# Mutating a nanobody against a Cyclophyllidea glutaredoxin domain-containing protein

The target was a glutaredoxin domain-containing protein from Cyclophyllidea, possibly a single domain of it.

Target sequence: MDSRSFIEAKIAQRPILLIGKAYDPLSREVAQYLKNLDLNKGHNNIFEELYIDQRQDVSVIDTYIYHKWLTKCRTVPHLFIRGEYIAGGMDLIWLLRKGVLRKLLTNQCIC

Starting nanobody, numbered sequentially along the chain: EVQLVESGGGLVQAGGSLRLSCVASGITLAGSWTAWYRQPPGNERDWVATIRKSSTYYADSVKGRFTVSRDNAKNTLYLQMNSLEPEDTATYYCWDVSEDIWGQGTLVTVSS

Predicted complex (target, then binder):
Amino acid sequence: MDSRSFIEAKIAQRPILLIGKAYDPLSREVAQYLKNLDLNKGHNNIFEELYIDQRQDVSVIDTYIYHKWLTKCRTVPHLFIRGEYIAGGMDLIWLLRKGVLRKLLTNQCIC
Amino acid sequence: EVQLVESGGGLVQAGGSLRLSCVASGITLAGSWTAWYRQPPGNERDWVATIRKSSTYYADSVKGRFTVSRDNAKNTLYLQMNSLEPEDTATYYCWDVSEDIWGQGTLVTVSS
């Protein structure tokens, strides 16, 4: 499976996918928020964290996301909800810090 | 220079309507996460409504009464406020995610 097919499969697999890098404080901030919602409690498979920083193909993945979703830069984190690219990098952080992400998740009946 | 400029606030009687505008310069609102917030006198800033692409989201307190929209050609965000109540009295701010910026605000006063 090539890097593109792998990422597309991950995007399709779960309602919420966070792509990040374990060393990145912004990725960890968003991941911690989503984990605190306890979305996978019980037998639900709602939220997945995918950390790409130890992968051999990390630069291919970064480039693929950048080009396909026309992101502002190649920086993590990237958030997908039900297959849709929501935001990445500092934009995602501001959505979180301003409460917009919380309202989006509530209005989508995800949590 | 990035700026958001709100306008359209004023004094209105309960049950009335107002339309707020937020003109952006230095950033493009199309495709961005853009929102209205309000700050009632002596209170914290509260989320009101958000628009991204064709999707709109509303606080429960305004759902059915307020409508957020965007004119991409004018790079302008709108908030149509109907059936206004005194509790809607606040300074209204627009916000855009791309630079985490706010406008100066526009005051809406709803009299009973």
């Amino acid at each position: 499976m090539d890097s593109r097919s792998f990422i597309e499969a991950k995007i399709a697999q779960r309602p919420i996918l966070l792509i990040g890098k374990a060393y990145d404080p912004l990725s960890r901030e968003v991941a911690q928020y989503l984990k605190n919602l306890d979305l996978n409690k019980g037998h639900n498979n709602i939220f997945e964290e995918l950390y790409i920083d130890q992968r051999q193909d990390v630069s291919v993945i970064d480039t693929y996301i950048y080009h396909k979703w026309l992101t502002k830069c190649r920086t993590v984190p990237h958030l997908f909800i039900r297959g849709e690219y929501i935001a990445g990098g500092m934009d995602l952080i501001w959505l979180l810090r301003k409460g917009v992400l919380r309202k989006l998740l509530t209005n989508q009946c995800i949590c | 220079e990035v700026q958001l400029v709100e306008s359209g606030g004023g004094l209105v009687q309960a049950g009335g309507s107002l339309r707020l505008s937020c003109v952006a310069s230095g950033i493009t609102l199309a495709g961005s996460w853009t929102a209205w917030y309000r700050q009632p006198p002596g209170n914290e800033r509260d989320w009101v409504a958000t628009i991204r692409k064709s999707s709109t989201y509303y606080a429960d307190s305004v759902k059915g009464r307020f409508t957020v929209s965007r004119d991409n050609a004018k790079n302008t965000l709108y908030l149509q406020m109907n059936s206004l109540e005194p509790e809607d009295t606040a300074t209204y701010y627009c916000w855009d995610v791309s630079e985490d910026i706010w406008g100066q605000g526009t005051l809406v006063t709803v009299s009973s």

All structures and binding outcomes described here were computed predictions, not measurements.

## Round 1: S98→T

S98→T, in the binder's CDR3, was predicted to be strongly deleterious. The serine had hydrogen-bonded through its backbone to target K72, whereas the mutant could not be placed reliably on the target. Threonine keeps the hydroxyl and adds only a methyl group, so the contacts offered no clear explanation.

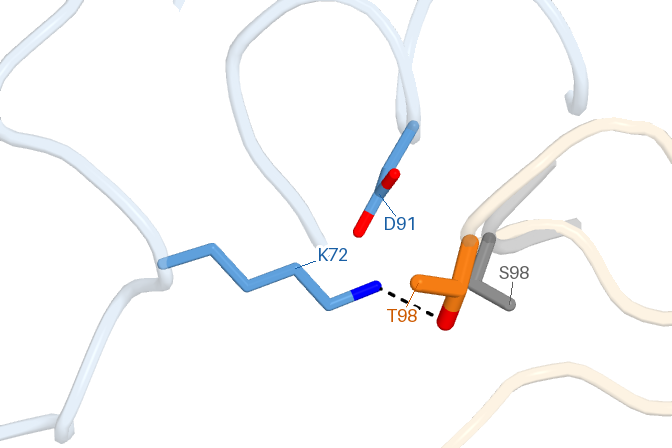
S98→T near target K72 and D91, with the old side chain in gray, the new one in orange and target residues in blue. These views use one predicted model apiece and draw its polar contacts as dashes; a bond that most other predictions lack is treated as absent in the text.

## Round 2: S98→L

The starting design was still the best so far, and S98→L greatly underperformed it in silico. No dependable binding pose emerged. Leucine is bulkier than serine and nonpolar, but it has the same backbone atoms, so the original bond to target K72 did not explain this loss either.

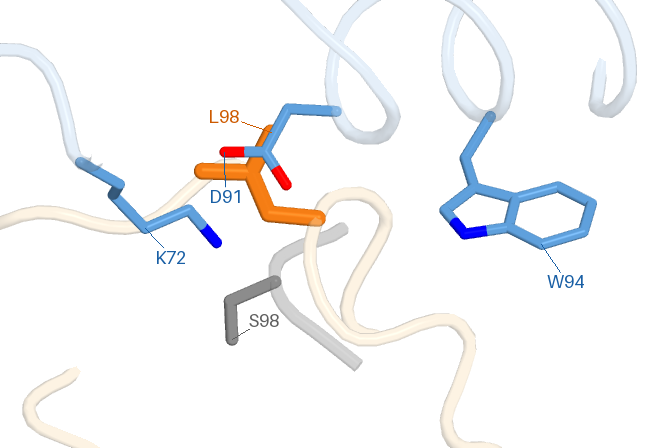
S98→L laid onto the earlier pose, with target K72, D91 and W94.

## Round 3: W95→Q

W95→Q, also in CDR3, gave a much poorer predicted binder. The tryptophan had rested against target W94, L95, K98 and V100, a largely hydrophobic helical patch. With glutamine, the arrangement of the complex became uncertain, probably because a smaller, polar side chain could not cover that surface.

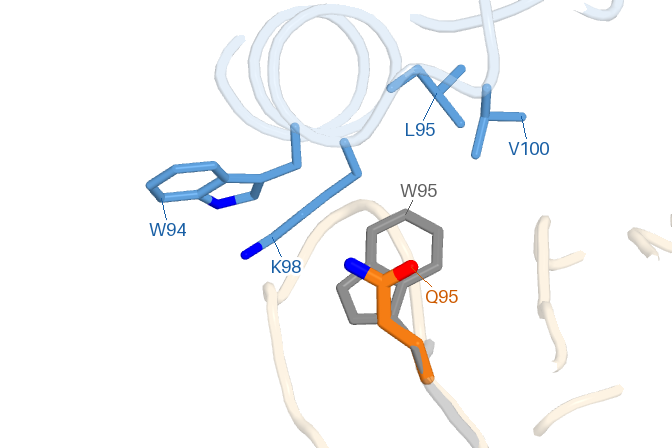
W95→Q superimposed on the earlier pose, with target W94, L95, K98 and V100.

## Round 4: W95→G

Removing the side chain altogether with W95→G was predicted to be highly deleterious, and no credible pose remained. Glycine had nothing to offer target W94, L95, K98 or V100. Both substitutions suggested that this patch needed the broad nonpolar face of the binder's tryptophan.

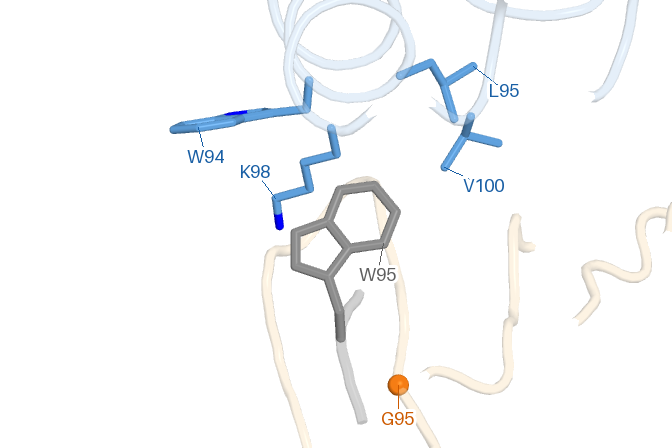
W95→G with target W94, L95, K98 and V100.

## Round 5: Y57→F

In CDR2, Y57→F underperformed the starting design by a wide margin in silico. The tyrosine had lain against target L104 and N107, while the mutant had no well-defined pose. Phenylalanine lacks only the hydroxyl, which suggested that this group mattered, although no hydrogen bond from it was evident in the starting complex.

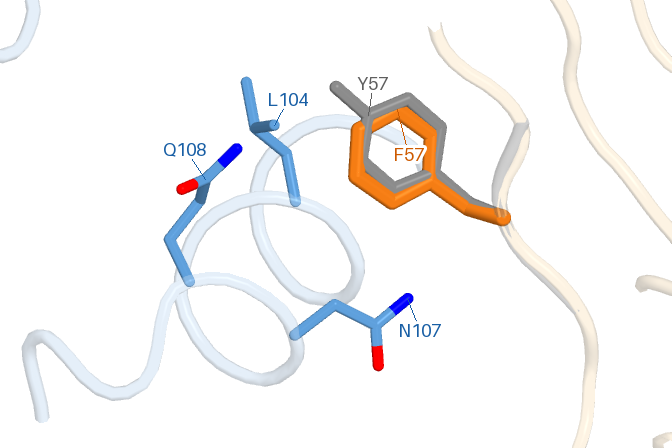
Y57→F laid onto the earlier pose, with target L104, N107 and Q108.

## Round 6: Y57→R

Y57→R produced a far poorer predicted binder, with no trustworthy placement on the target. Arginine can donate hydrogen bonds, but it is flexible and charged, and may have been a poor partner for hydrophobic target L104. Polarity alone did not appear to replace tyrosine.

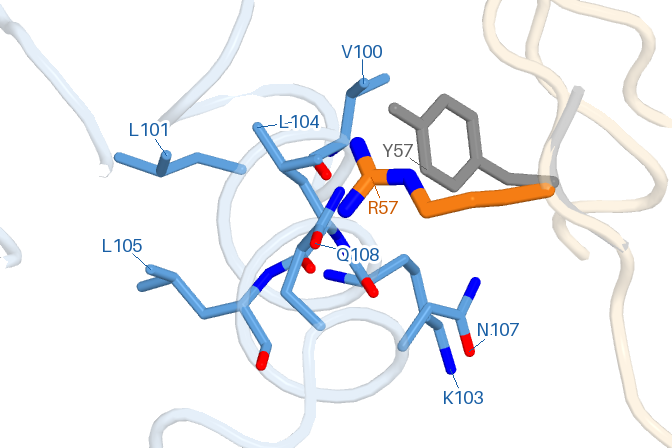
Y57→R superimposed on the earlier pose, with target residues including K103, L104 and N107.

## Round 7: D100→H

The CDR3 mutation D100→H was predicted to be strongly deleterious. The aspartate had touched target W94 and formed a salt bridge with target K98. Histidine carries no negative charge, and losing that pairing plausibly explained why the mutant could not be positioned with any certainty.

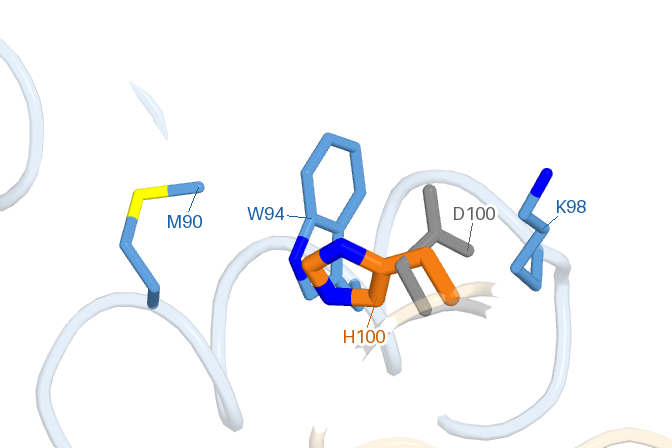
D100→H laid onto the earlier pose, with target M90, W94 and K98.

## Round 8: V97→F

With V97→F in CDR3, the nanobody greatly underperformed in silico. The compact valine had nestled against target D91 and L95, but phenylalanine yielded no reliable complex. Both side chains are hydrophobic, so the likelier problem was a ring too large for the space beside the target helix.

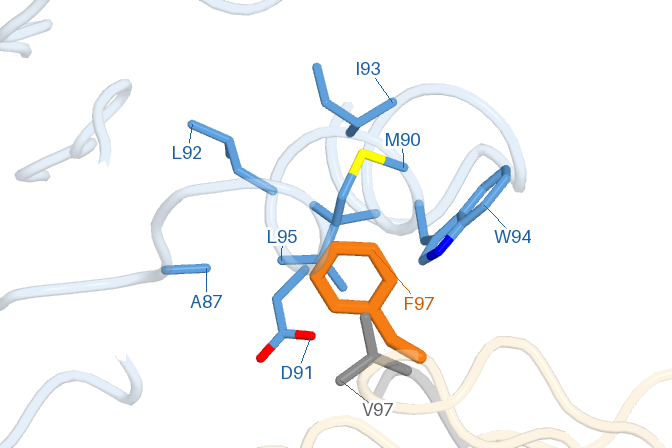
V97→F superimposed on the earlier pose, with target residues including D91, W94 and L95.

## Round 9: S98→A

S98→A made a much poorer predicted binder, and its pose was unresolved. Alanine is smaller than serine, so crowding could not account for every loss at this position. It could also, in principle, have kept the backbone bond to target K72.

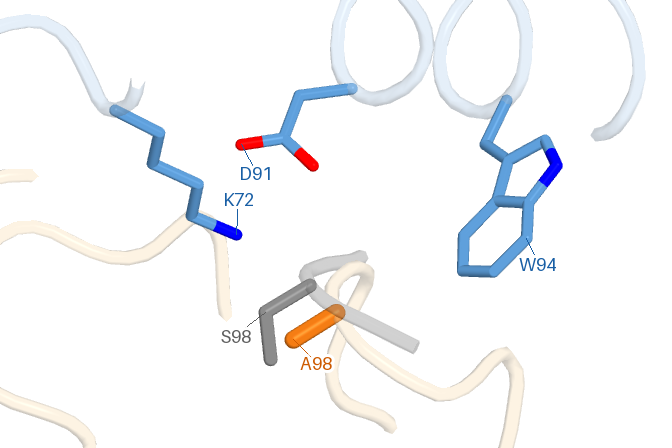
S98→A with target K72, D91 and W94.

## Round 10: D100→K

Reversing a charge with D100→K was predicted to be severely deleterious. Where aspartate had paired with target K98 beside W94, lysine would have brought two positive charges together, and no convincing pose was found. Together with the histidine result, this pointed to a need for an acidic side chain.

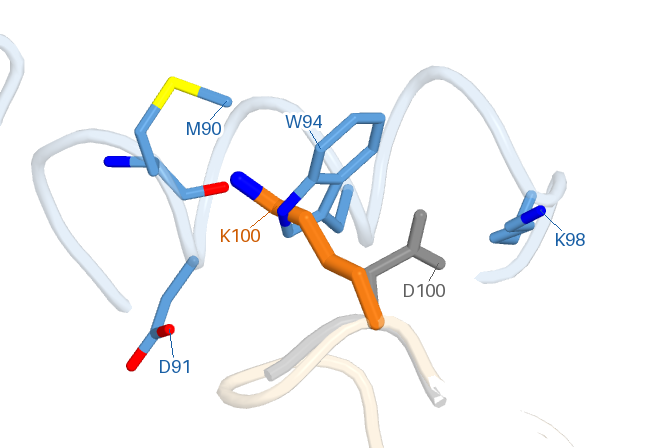
D100→K laid onto the earlier pose, with target M90, D91, W94 and K98.

## Round 11: Y57→L

Y57→L substantially underperformed in silico and left the binding geometry uncertain. Leucine might have suited target L104, but it has neither an aromatic ring nor a polar group to present near target N107. Hydrophobicity alone seemed insufficient.

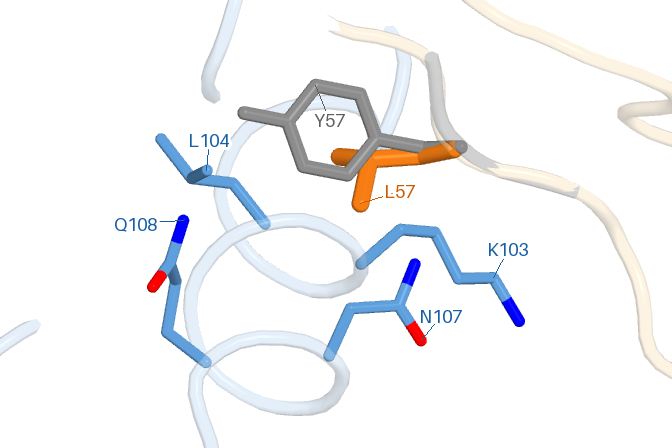
Y57→L superimposed on the earlier pose, with target K103, L104, N107 and Q108.

## Round 12: S98→G

S98→G was a far poorer predicted binder, again without a dependable pose. Larger and smaller replacements had now both fared badly, although the serine's only steady target contact was its backbone bond to K72. Its small, polar side chain may have helped to shape CDR3, but the contacts could not establish that.

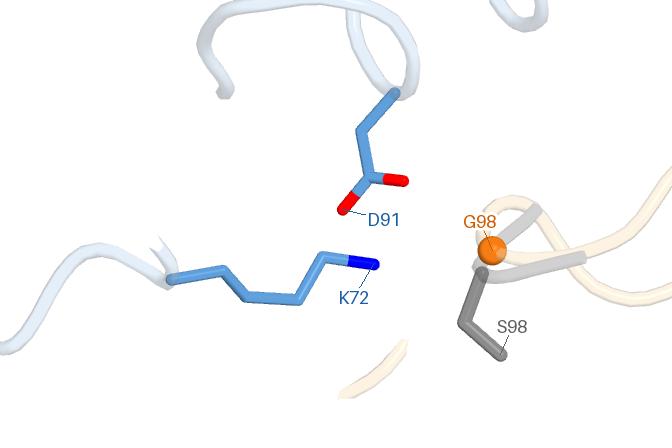
S98→G with target K72 and D91.

## Round 13: A30→E

A30→E, in CDR1, was predicted to be about neutral. Neither alanine nor glutamate made a lasting contact with the target, so the added charge apparently had nothing to attract or repel. The mutation was not kept, and the starting design remained the best so far.

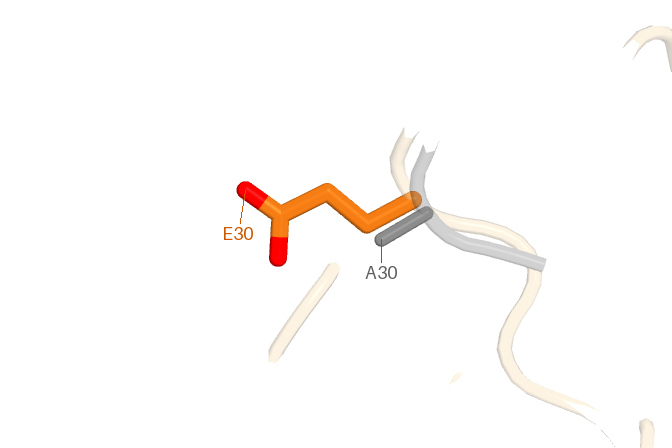
A30→E, with no target residue close enough to be drawn.

## Round 14: T50→G

T50→G, in CDR2, greatly outperformed the starting design in silico and became the best design so far. The threonine had leaned on target V100. Glycine made no steady contact itself, but the nanobody shifted on the target.

In the new pose, binder framework residue W47 gained contacts with target V100 and L104, and binder D46 formed a salt bridge with target K103. In exchange, binder W33 lost its packing against target I86 and L104, and binder R52 lost its salt bridge to target E84. Removing the threonine side chain probably let the framework settle closer to the target helix. A side chain that touches the target can still stand in the way of a better fit.

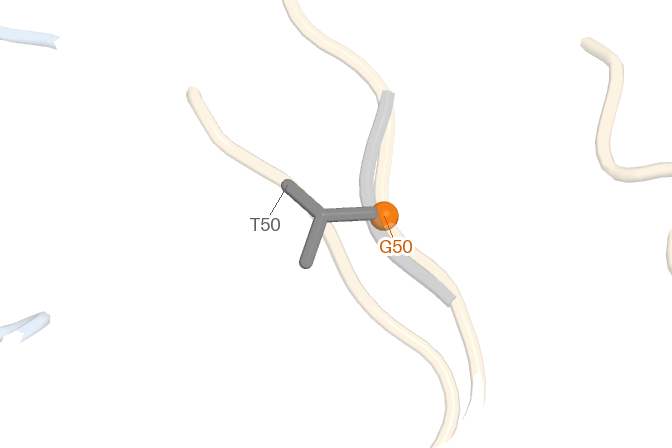
T50→G with the old binder laid onto the new pose and no target residue close enough to be drawn.

## Round 15: W33→Y

Added to the T50→G design, the CDR1 mutation W33→Y was predicted to be strongly deleterious. The tryptophan had hydrogen-bonded to the backbone of target I86 while touching target L95 and V100. The mutant could not be placed reliably, perhaps because tyrosine's smaller ring and differently positioned donor could not do both jobs.

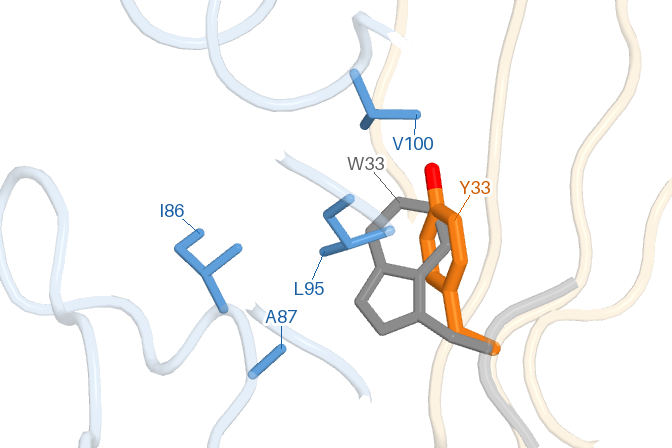
W33→Y laid onto the earlier pose, with target I86, A87, L95 and V100.

## Round 16: W33→L

W33→L greatly underperformed the T50→G design in silico, with no credible pose. Leucine is nonpolar like target L95 and V100, but its side chain cannot hydrogen-bond to the backbone of target I86. Both replacements suggested that the size of the indole ring and the position of its NH mattered.

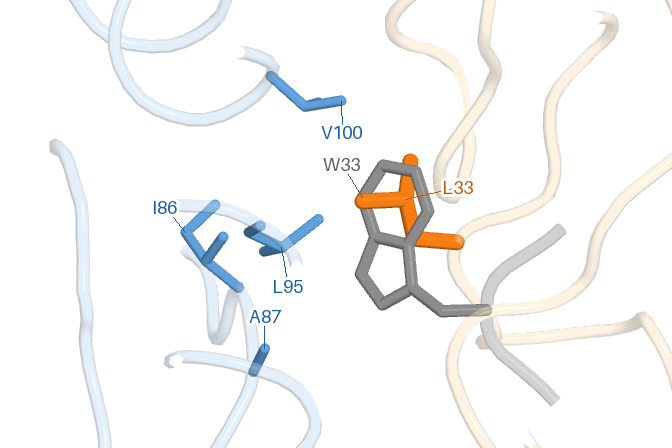
W33→L with target I86, A87, L95 and V100.

## Round 17: A59→H

In CDR2, A59→H gave a much poorer predicted binder than the best design so far. Alanine had only grazed target K103 and N107, yet histidine left the pose undetermined. The light contact may have concealed a tight space with no room for a ring.

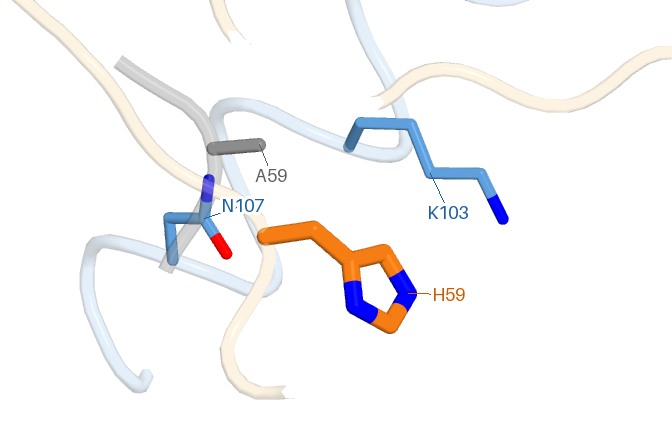
A59→H with target K103 and N107.

## Round 18: K53→Y

K53→Y, also in CDR2, was predicted to be beneficial and was kept alongside T50→G in the new best design so far. Lysine had rested against L70 in a target loop. Tyrosine preserved that contact and added a hydrogen bond to the same residue's backbone. A ring suited to leucine, combined with a polar tip, plausibly explained the gain.

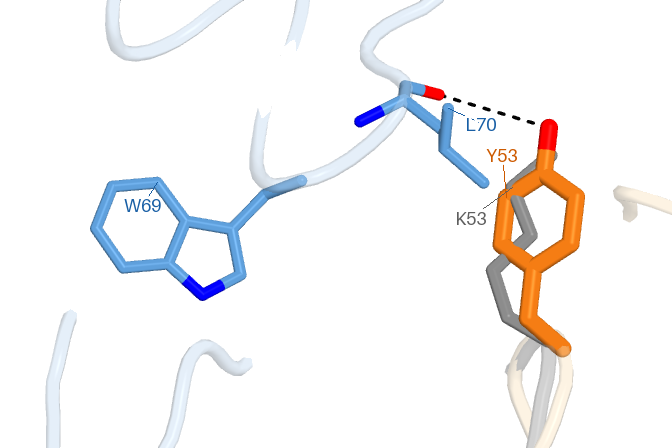
K53→Y with target W69 and L70.

## Round 19: Y57→A

Y57→A underperformed the double mutant by a large margin in silico and was discarded. By this stage, the binder's tyrosine had different partners: it lay against target strand residues E84 and I86 and hydrogen-bonded to the backbone of target Y85. Alanine could supply neither the reach nor the side-chain bond, which probably explained the lack of a reliable pose.

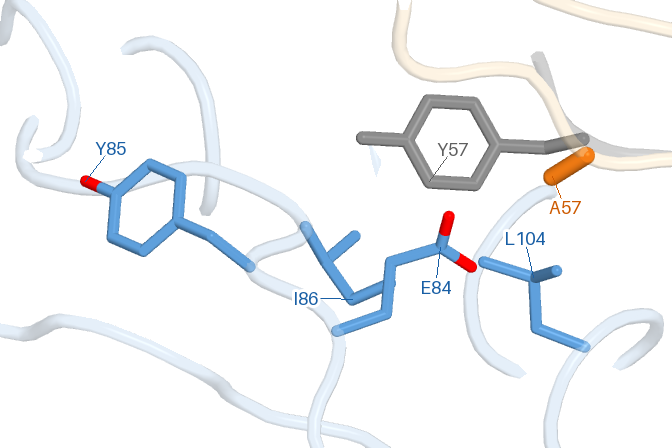
Y57→A superimposed on the earlier pose, with target E84, Y85, I86 and L104.

## The final design

The best design overall carried T50→G and K53→Y. It was a far better predicted binder than the starting nanobody, although its modelled interface was only moderately certain.

Final sequence: EVQLVESGGGLVQAGGSLRLSCVASGITLAGSWTAWYRQPPGNERDWVAGIRYSSTYYADSVKGRFTVSRDNAKNTLYLQMNSLEPEDTATYYCWDVSEDIWGQGTLVTVSS

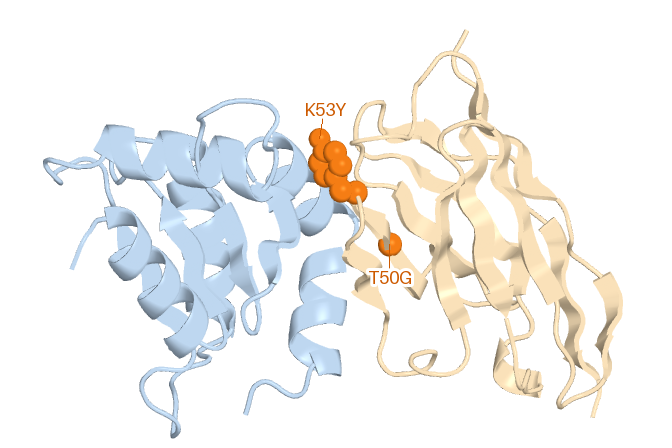
The whole final complex, with the target in pale blue, the binder in pale orange and side chains that differ from the start as orange spheres.

## What this target wants from a binder

Against the target's helical patch of D91, W94, L95 and K98, the predictions favored a CDR3 with tryptophan at 95, compact valine at 97 and aspartate at 100 to pair with the lysine. They also favored serine at binder position 98, for reasons the contacts left open.

Along the target's strand and nearby loop, they favored aromatic side chains able to hydrogen-bond to the target backbone. Binder W33 bonded to target I86 while covering L95 and V100, binder Y57 bonded to target Y85, and binder Y53 bonded to target L70.

Glycine was favored at binder position 50, apparently letting binder W47 meet target V100, K103 and L104, and binder D46 pair with target R102 and K103. Binder Y37 also bonded to the backbone of target K98, binder R52 to that of target W69 and L70, and binder D60 touched target N107. These five binder residues were never mutated, so their importance was untested.

The predictions argued against rings at binder positions 59 and 97, against losing the negative charge at 100, and against replacing the binder's W33, Y57, W95 or S98, where every substitution tried, including the conservative ones, came at a large predicted cost.